The starting design is a 63-residue minibinder with a helix and three strands among its structural elements, and it finds no well-defined position on its target, the ribosome maturation factor RimM from Atopobiaceae. Every structure and change in binding described here comes from computation, not measurement.

Target, possibly a single domain: MRERYRTIARVAKAHGRRGEVVTVSVHGLPSLVREGLEVAPLPPELTGPRWRTVVSCTSDDRGGQLVALSGVDDISQAELLVGKTLLARRSDLPEDLELHDPRSLIGREVVDERLGALGSIEEVMRGPANDVWVVRGAAGETLLPVIDDVVGEVGESGPVTVRVPAGLEPKGAKDAL

Starting binder: MEEEREEKERKIAARIFERYLRKQGAKLESVFFRKGKYFFLFKDKNGRYKLMRVPEEEVEKLQ

All edits are made in the binder, on the running best.

## Design 1

What follows from Lys11→Gln in the helix, Leu41→Arg in the second strand and Tyr49→Ile in the third? None of the old residues has a known partner.

Prediction: The design comes out behind. It still lacks a reliable pose, so contacts cannot explain the loss.

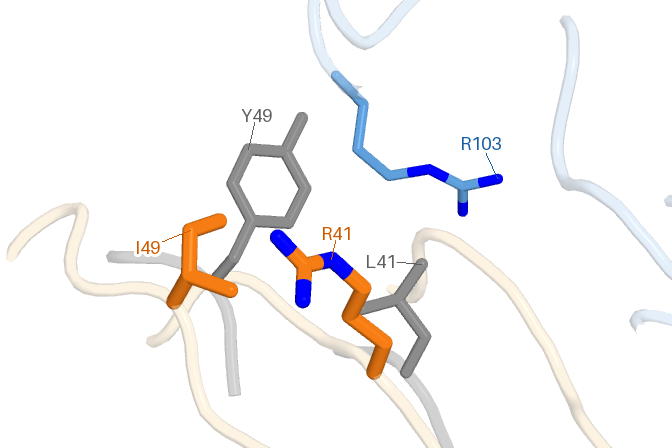
Leu41→Arg and Tyr49→Ile with target Arg103, the old binder overlaid on the new pose; in close-ups, old side chains are gray, new ones orange and target residues blue. Each close-up shows one of several predicted models, with close polar atoms joined by dashes; the text goes by what most predictions agree on, which may be fewer bonds.

## Design 2

Loop residue Glu4, like Leu41, has no defined contacts. How do Glu4→Lys and Leu41→Asp fare?

Prediction: The pair is expected to diminish binding, and the pose stays uncertain. Aspartate suits strands poorly, but either edit could be responsible.

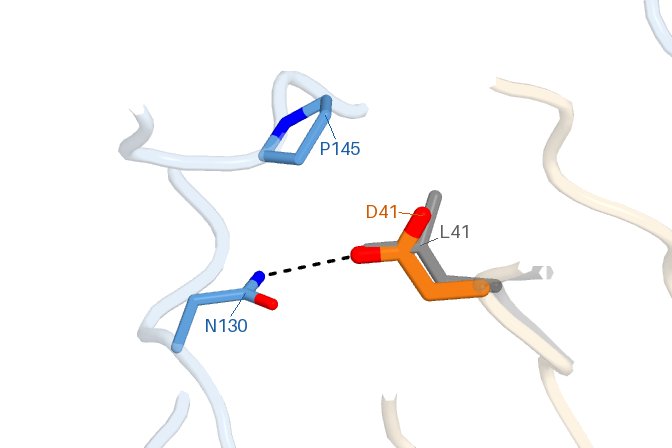
Leu41→Asp with target Asn130 and Pro145.

## Design 3

Does Lys11→Arg, which keeps the positive charge at a helix position with no known partner, make a difference?

Prediction: Modelled binding is about the same, and the binder remains unsettled.

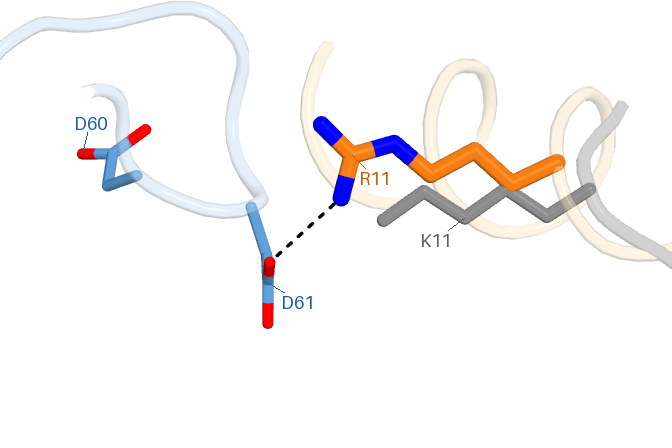
Lys11→Arg with target Asp60 and Asp61.

## Design 4

Tyr49 has no established contact. What does trading its ring for a small branched group, Tyr49→Val, do?

Prediction: There is no appreciable change. Val49 grazes the target's Pro145, Ile147, Ala166 and Leu168, a nonpolar patch it may be too short to exploit.

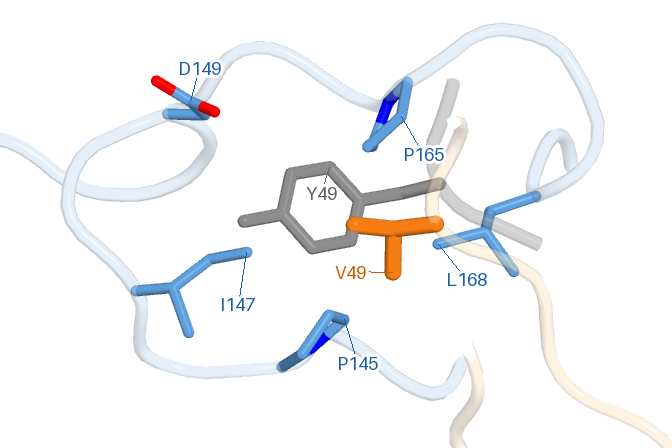
Tyr49→Val with target Pro145, Ile147, Asp149, Pro165 and Leu168.

## Design 5

What if Glu7→Ile replaces a helix acid, its partners unknown, with a hydrophobic side chain?

Prediction: The design finishes level with the running best, again without a dependable pose.

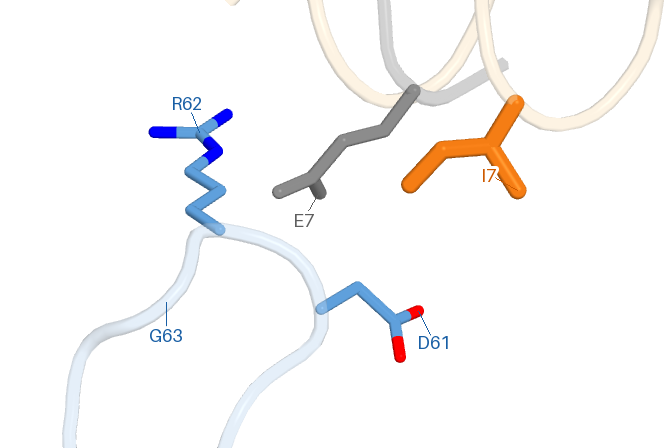
Glu7→Ile with target Asp61, Arg62 and Gly63.

## Design 6

Glu4→Asp shortens the loop acid, and Phe32→Thr removes a ring from the first strand. Neither old residue has defined contacts. What results?

Prediction: The computed effect is negative. No trustworthy pose emerges to show why.

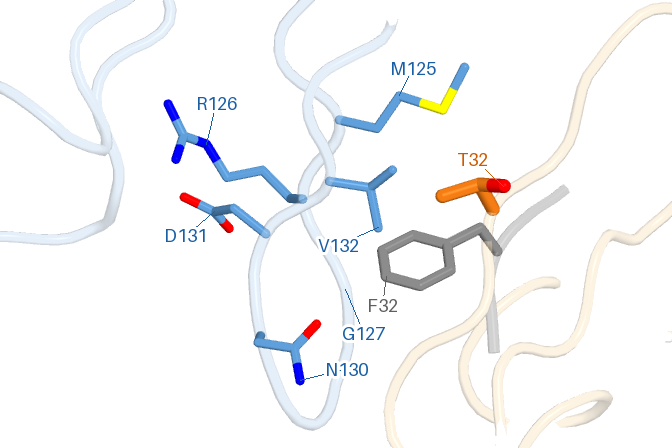
Phe32→Thr with target Met125, Arg126, Gly127, Asn130, Asp131 and Val132.

## Design 7

How does Glu4→Asp do alone, with the old glutamate's partners still unknown?

Prediction: The effect is neutral and the pose unresolved. This points to the loss of the Phe32 ring as the likely cost in design 6.

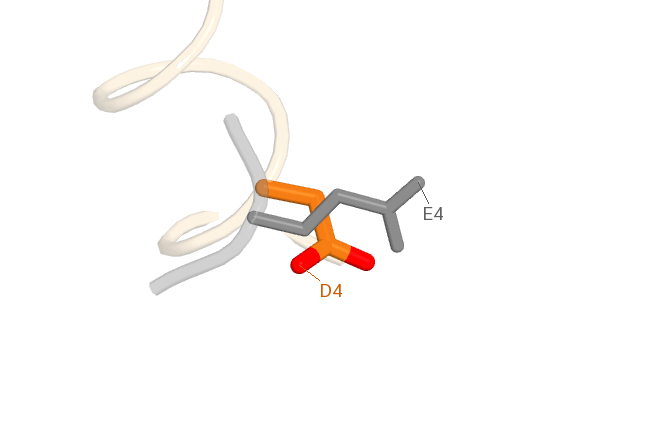
Glu4→Asp, the old binder overlaid on the new pose, with no target residue near enough to draw.

## Design 8

Does shortening the helix acid, Glu7→Asp, matter? Glu7 has no assigned partner.

Prediction: Computed binding hardly moves, and Asp7 makes no lasting contact with the target.

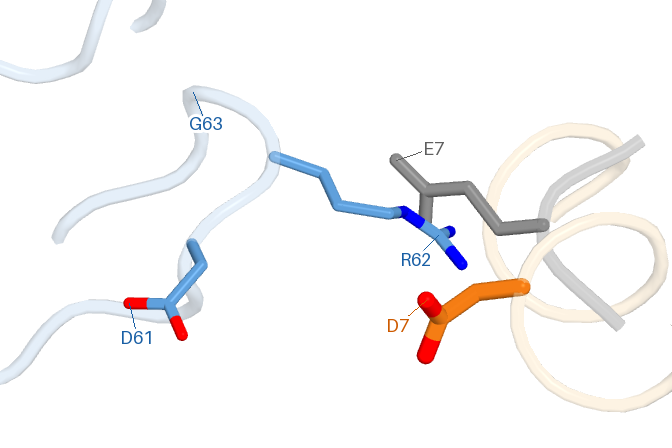
Glu7→Asp with target Asp61, Arg62 and Gly63.

## Design 9

Glu29→Tyr and Arg34→Leu remove charges from the first strand, while Leu41→Gln makes its position polar. With no known contacts for the old residues, which way does this go?

Prediction: It falls behind, with no clear pose. Every design with a polar residue at 41 has now lost ground, though always alongside other edits.

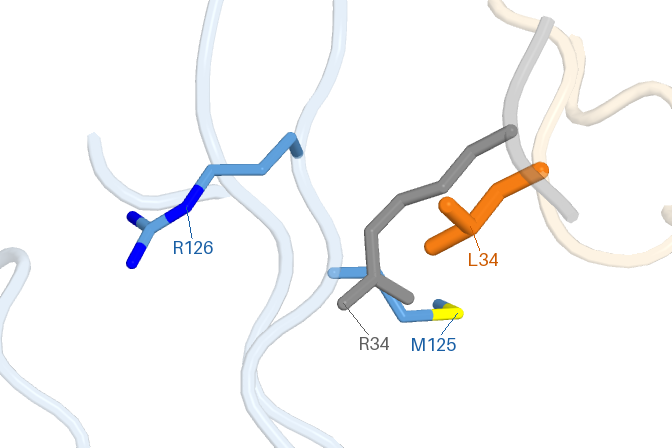
Arg34→Leu with target Met125 and Arg126, the old binder overlaid on the new pose.

## Design 10

Consider Lys8→Arg in the helix, Val31→Ala in the first strand and Leu41→Ile, all at positions lacking defined partners. What do they do together?

Prediction: They are expected to boost binding greatly, and this becomes the running best. Ile41 nestles against the target's Val132, Leu143, Pro145 and Leu168. Ala31 brushes target Gly127, Pro128 and Ala129, while Arg8 has no steady partner.

Leucine is just as hydrophobic, so any benefit from isoleucine probably lies in its shape or its preference for strands. Alanine may leave room for the target loop. No edit can be credited alone.

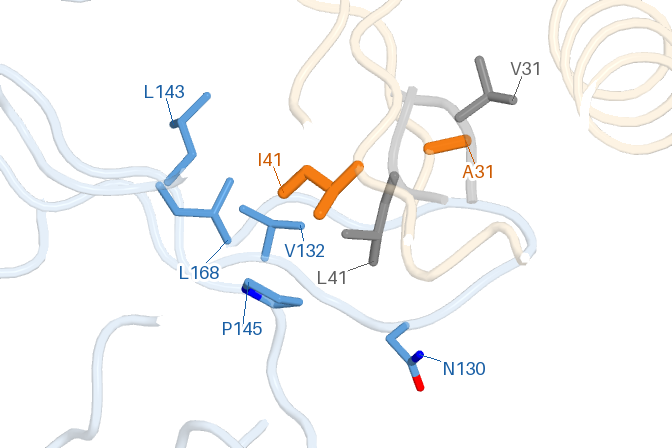
Leu41→Ile and Val31→Ala with target Asn130, Val132, Leu143, Pro145 and Leu168.

## Design 11

Glu4 now rests against the target's Arg62 and forms a salt bridge with it, while Glu29 hydrogen-bonds through its backbone to target Asn130. What about Glu4→Phe with Glu29→Ile?

Prediction: The design comes out ahead, and both edits carry forward. Phe4 gives up the salt bridge but lies against target Val24, Arg62 and Gly63. Ile29 keeps the backbone bonds and adds packing on target Pro145 and Ile147. The binder's Arg8 also gains a salt bridge with target Asp61. Burying more nonpolar surface plausibly helps, though each edit's share is unknown.

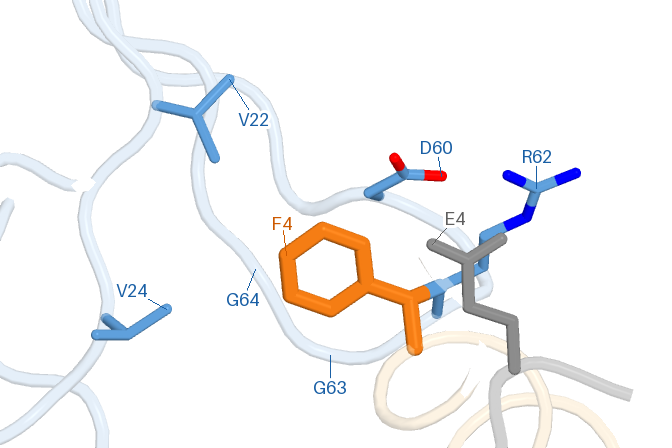
Glu4→Phe with target Val22, Val24, Asp60, Arg62, Gly63 and Gly64.

## Design 12

Lys11 only skims the target's Pro128, and Met52, in the third strand, has no steady contact. What do Lys11→Arg and Met52→Arg change?

Prediction: Modelled binding holds level. Arg11 skims the same proline and Arg52 finds no partner, leaving the interface much as it was.

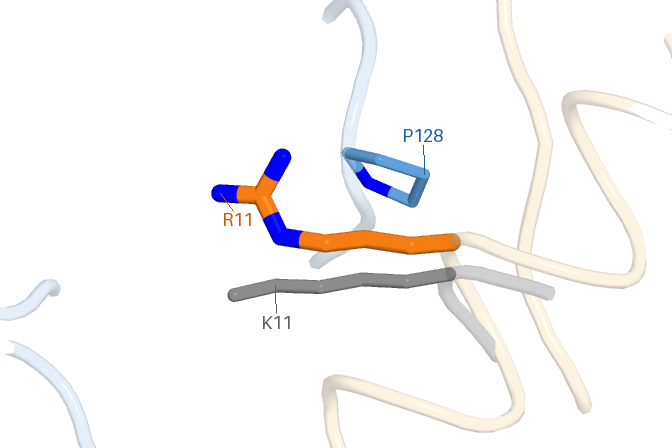
Lys11→Arg with target Pro128.

## Design 13

Met1, at the chain's start, is free of the target, and Phe4 lies against target Val24, Arg62 and Gly63. Tyr49 packs against target Ile147, Pro165 and Leu168 and hydrogen-bonds to Asp149. How do Met1→Pro, Phe4→Ser and Tyr49→Trp fare?

Prediction: The computed effect is strongly negative. Neither Pro1 nor Ser4 holds the target. Trp49 keeps the packing and adds target Pro145, but loses the hydrogen bond. The binder's Arg8 lets go of target Asp61, and Ile29 loses its backbone-to-backbone bond with target Asn130. Removing the Phe4 ring is a plausible cause, but not an isolated one.

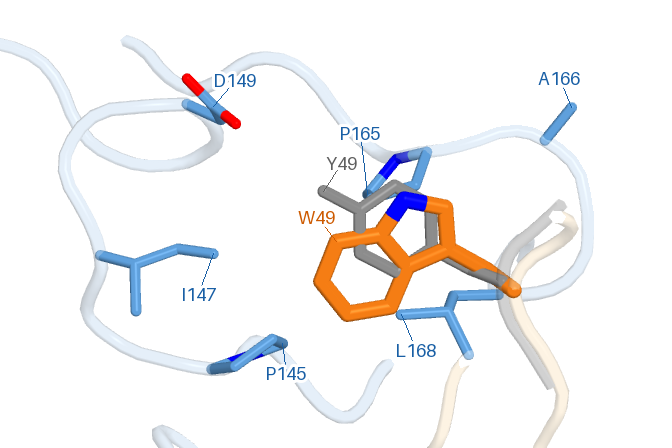
Tyr49→Trp with target Pro145, Ile147, Asp149, Pro165, Ala166 and Leu168.

## Design 14

Met52 makes no persistent contact. What does Met52→Arg do by itself?

Prediction: Expected binding is essentially unchanged, probably because arginine does not engage the target either.

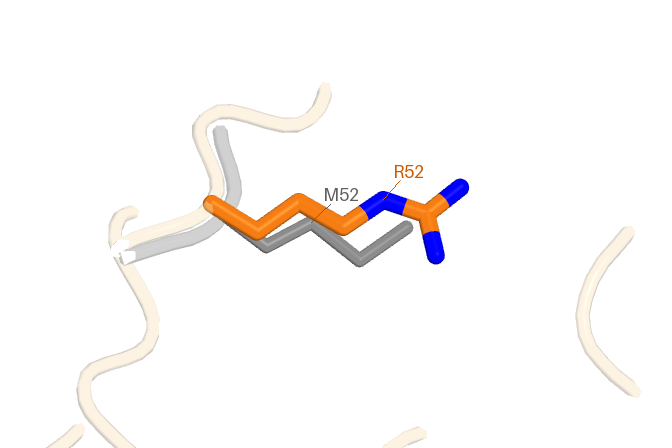
Met52→Arg, with no target residue near enough to draw.

## Design 15

Arg10, in the helix, lightly touches the target's Pro128. What happens with Arg10→Leu?

Prediction: The edit is expected to boost binding and joins the running best. Leu10 packs against Pro128, whose nonpolar ring likely suits leucine better than a charged group. The binder's Lys35 also no longer sits near the like-charged target Arg136, which may help. The gain comes despite Arg8 losing its salt bridge with target Asp61.

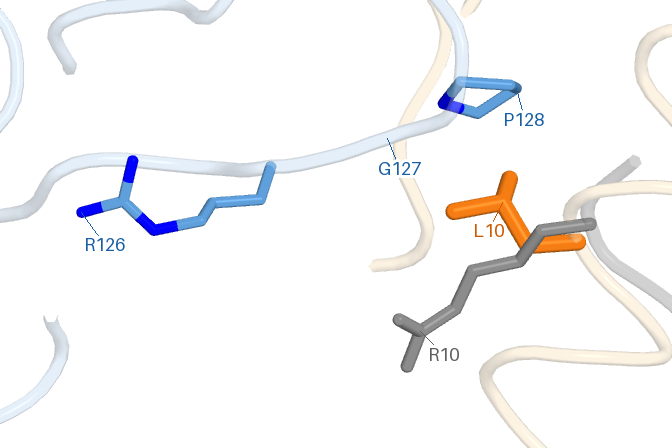
Arg10→Leu with target Arg126, Gly127 and Pro128.

## Design 16

Phe4 now covers the target's Val24, Arg62, Gly63 and Gly64, and Ala31 grazes the target stretch from Arg126 to Ala129. What follows from Phe4→Ser with Ala31→Gln?

Prediction: The design comes out far behind. Ser4 has no stable contact, Gln31 presses on target Pro128, and the binder's Lys35 is again near target Arg136. Both designs containing Ser4 drop sharply, suggesting that the ring matters, although glutamine may also crowd the loop.

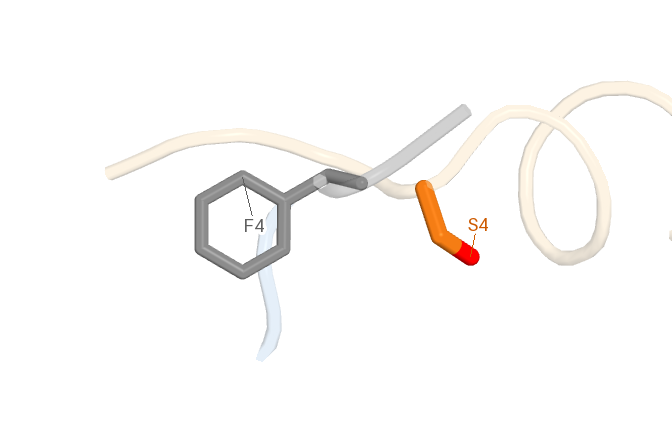
Phe4→Ser, the old binder overlaid on the new pose, with no target residue near enough to draw.

## Design 17

Ala14, within the helix, just reaches the target's Pro128. How does Ala14→Pro fare?

Prediction: It is expected to diminish binding. Pro14 packs against Pro128, but the binder's Phe4 loses target Val24, Gly63 and Gly64. Proline cannot donate a helical backbone hydrogen bond, so it may distort the helix and displace the ring.

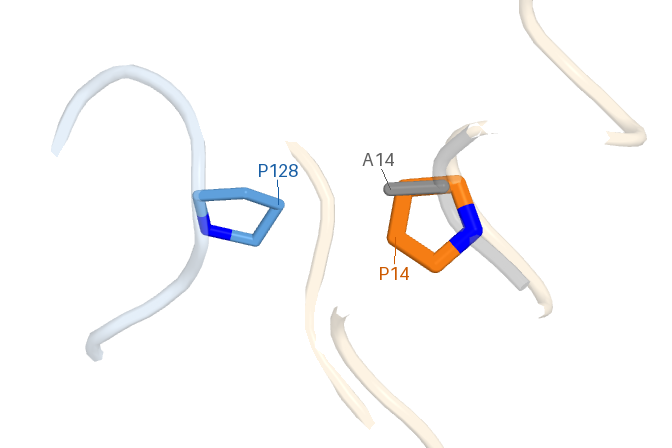
Ala14→Pro with target Pro128.

## Design 18

Arg5, early in the helix, makes glancing contact with the target's Arg62. Does reversing its charge with Arg5→Glu matter?

Prediction: The result is effectively a tie. Glu5 forms no steady contact, so the opposite charges apparently never pair.

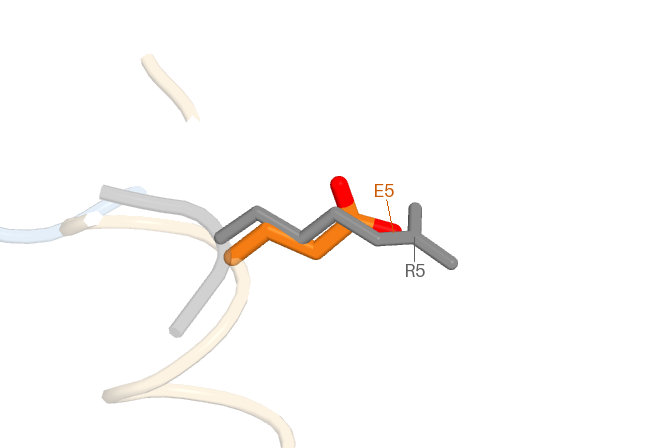
Arg5→Glu, with no target residue near enough to draw.

## What the target wants

Design 15 is the best overall, carrying Glu4→Phe, Lys8→Arg, Arg10→Leu, Glu29→Ile, Val31→Ala and Leu41→Ile. It comes out far ahead of the start in the prediction and has a well-defined modelled interface.

Final binder: MEEFREERELKIAARIFERYLRKQGAKLISAFFRKGKYFFIFKDKNGRYKLMRVPEEEVEKLQ

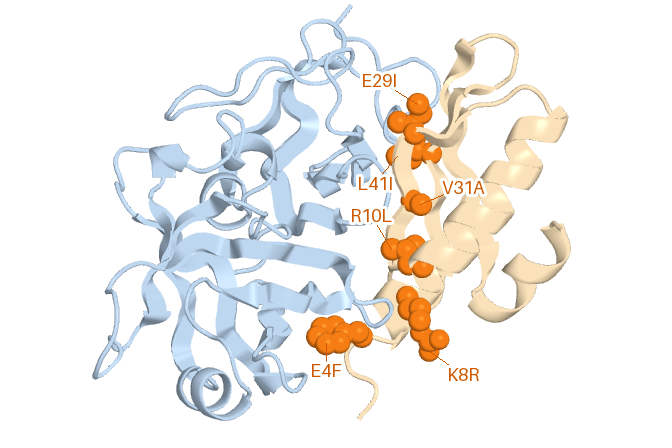
The whole final complex, with the target pale blue, the binder pale orange and side chains that differ from the start as orange spheres.

The predictions favor hydrophobic binder strands laid over the target's nonpolar surface. The binder's Ile41 meets target Val132, Pro145 and Leu168, and its Phe32 meets target Met125, Val132 and Leu143. Binder Phe39 and Leu51 also rest on that leucine, while Tyr49 covers target Ile147, Pro165 and Leu168.

Polar contacts border this core. Binder Ile29 and Ser30 hydrogen-bond to target Asn130, with Ile29 also packing on Pro145. Binder Arg34 forms salt bridges with target Glu123 and Glu141, despite the nearby Arg136.

Elsewhere, the predictions favor an aromatic ring at binder position 4, against target Val24 and Arg62 to Gly64, with binder Glu7 also resting on Gly63. They favor leucine at 10 against target Pro128 and, less certainly, a small residue at 31.

They argue against proline at 14 and, on evidence from combined edits, against serine at 4, threonine at 32 and polar or charged residues at 41. The edits tried alone at 5, 7, 11 and 52 make little predicted difference.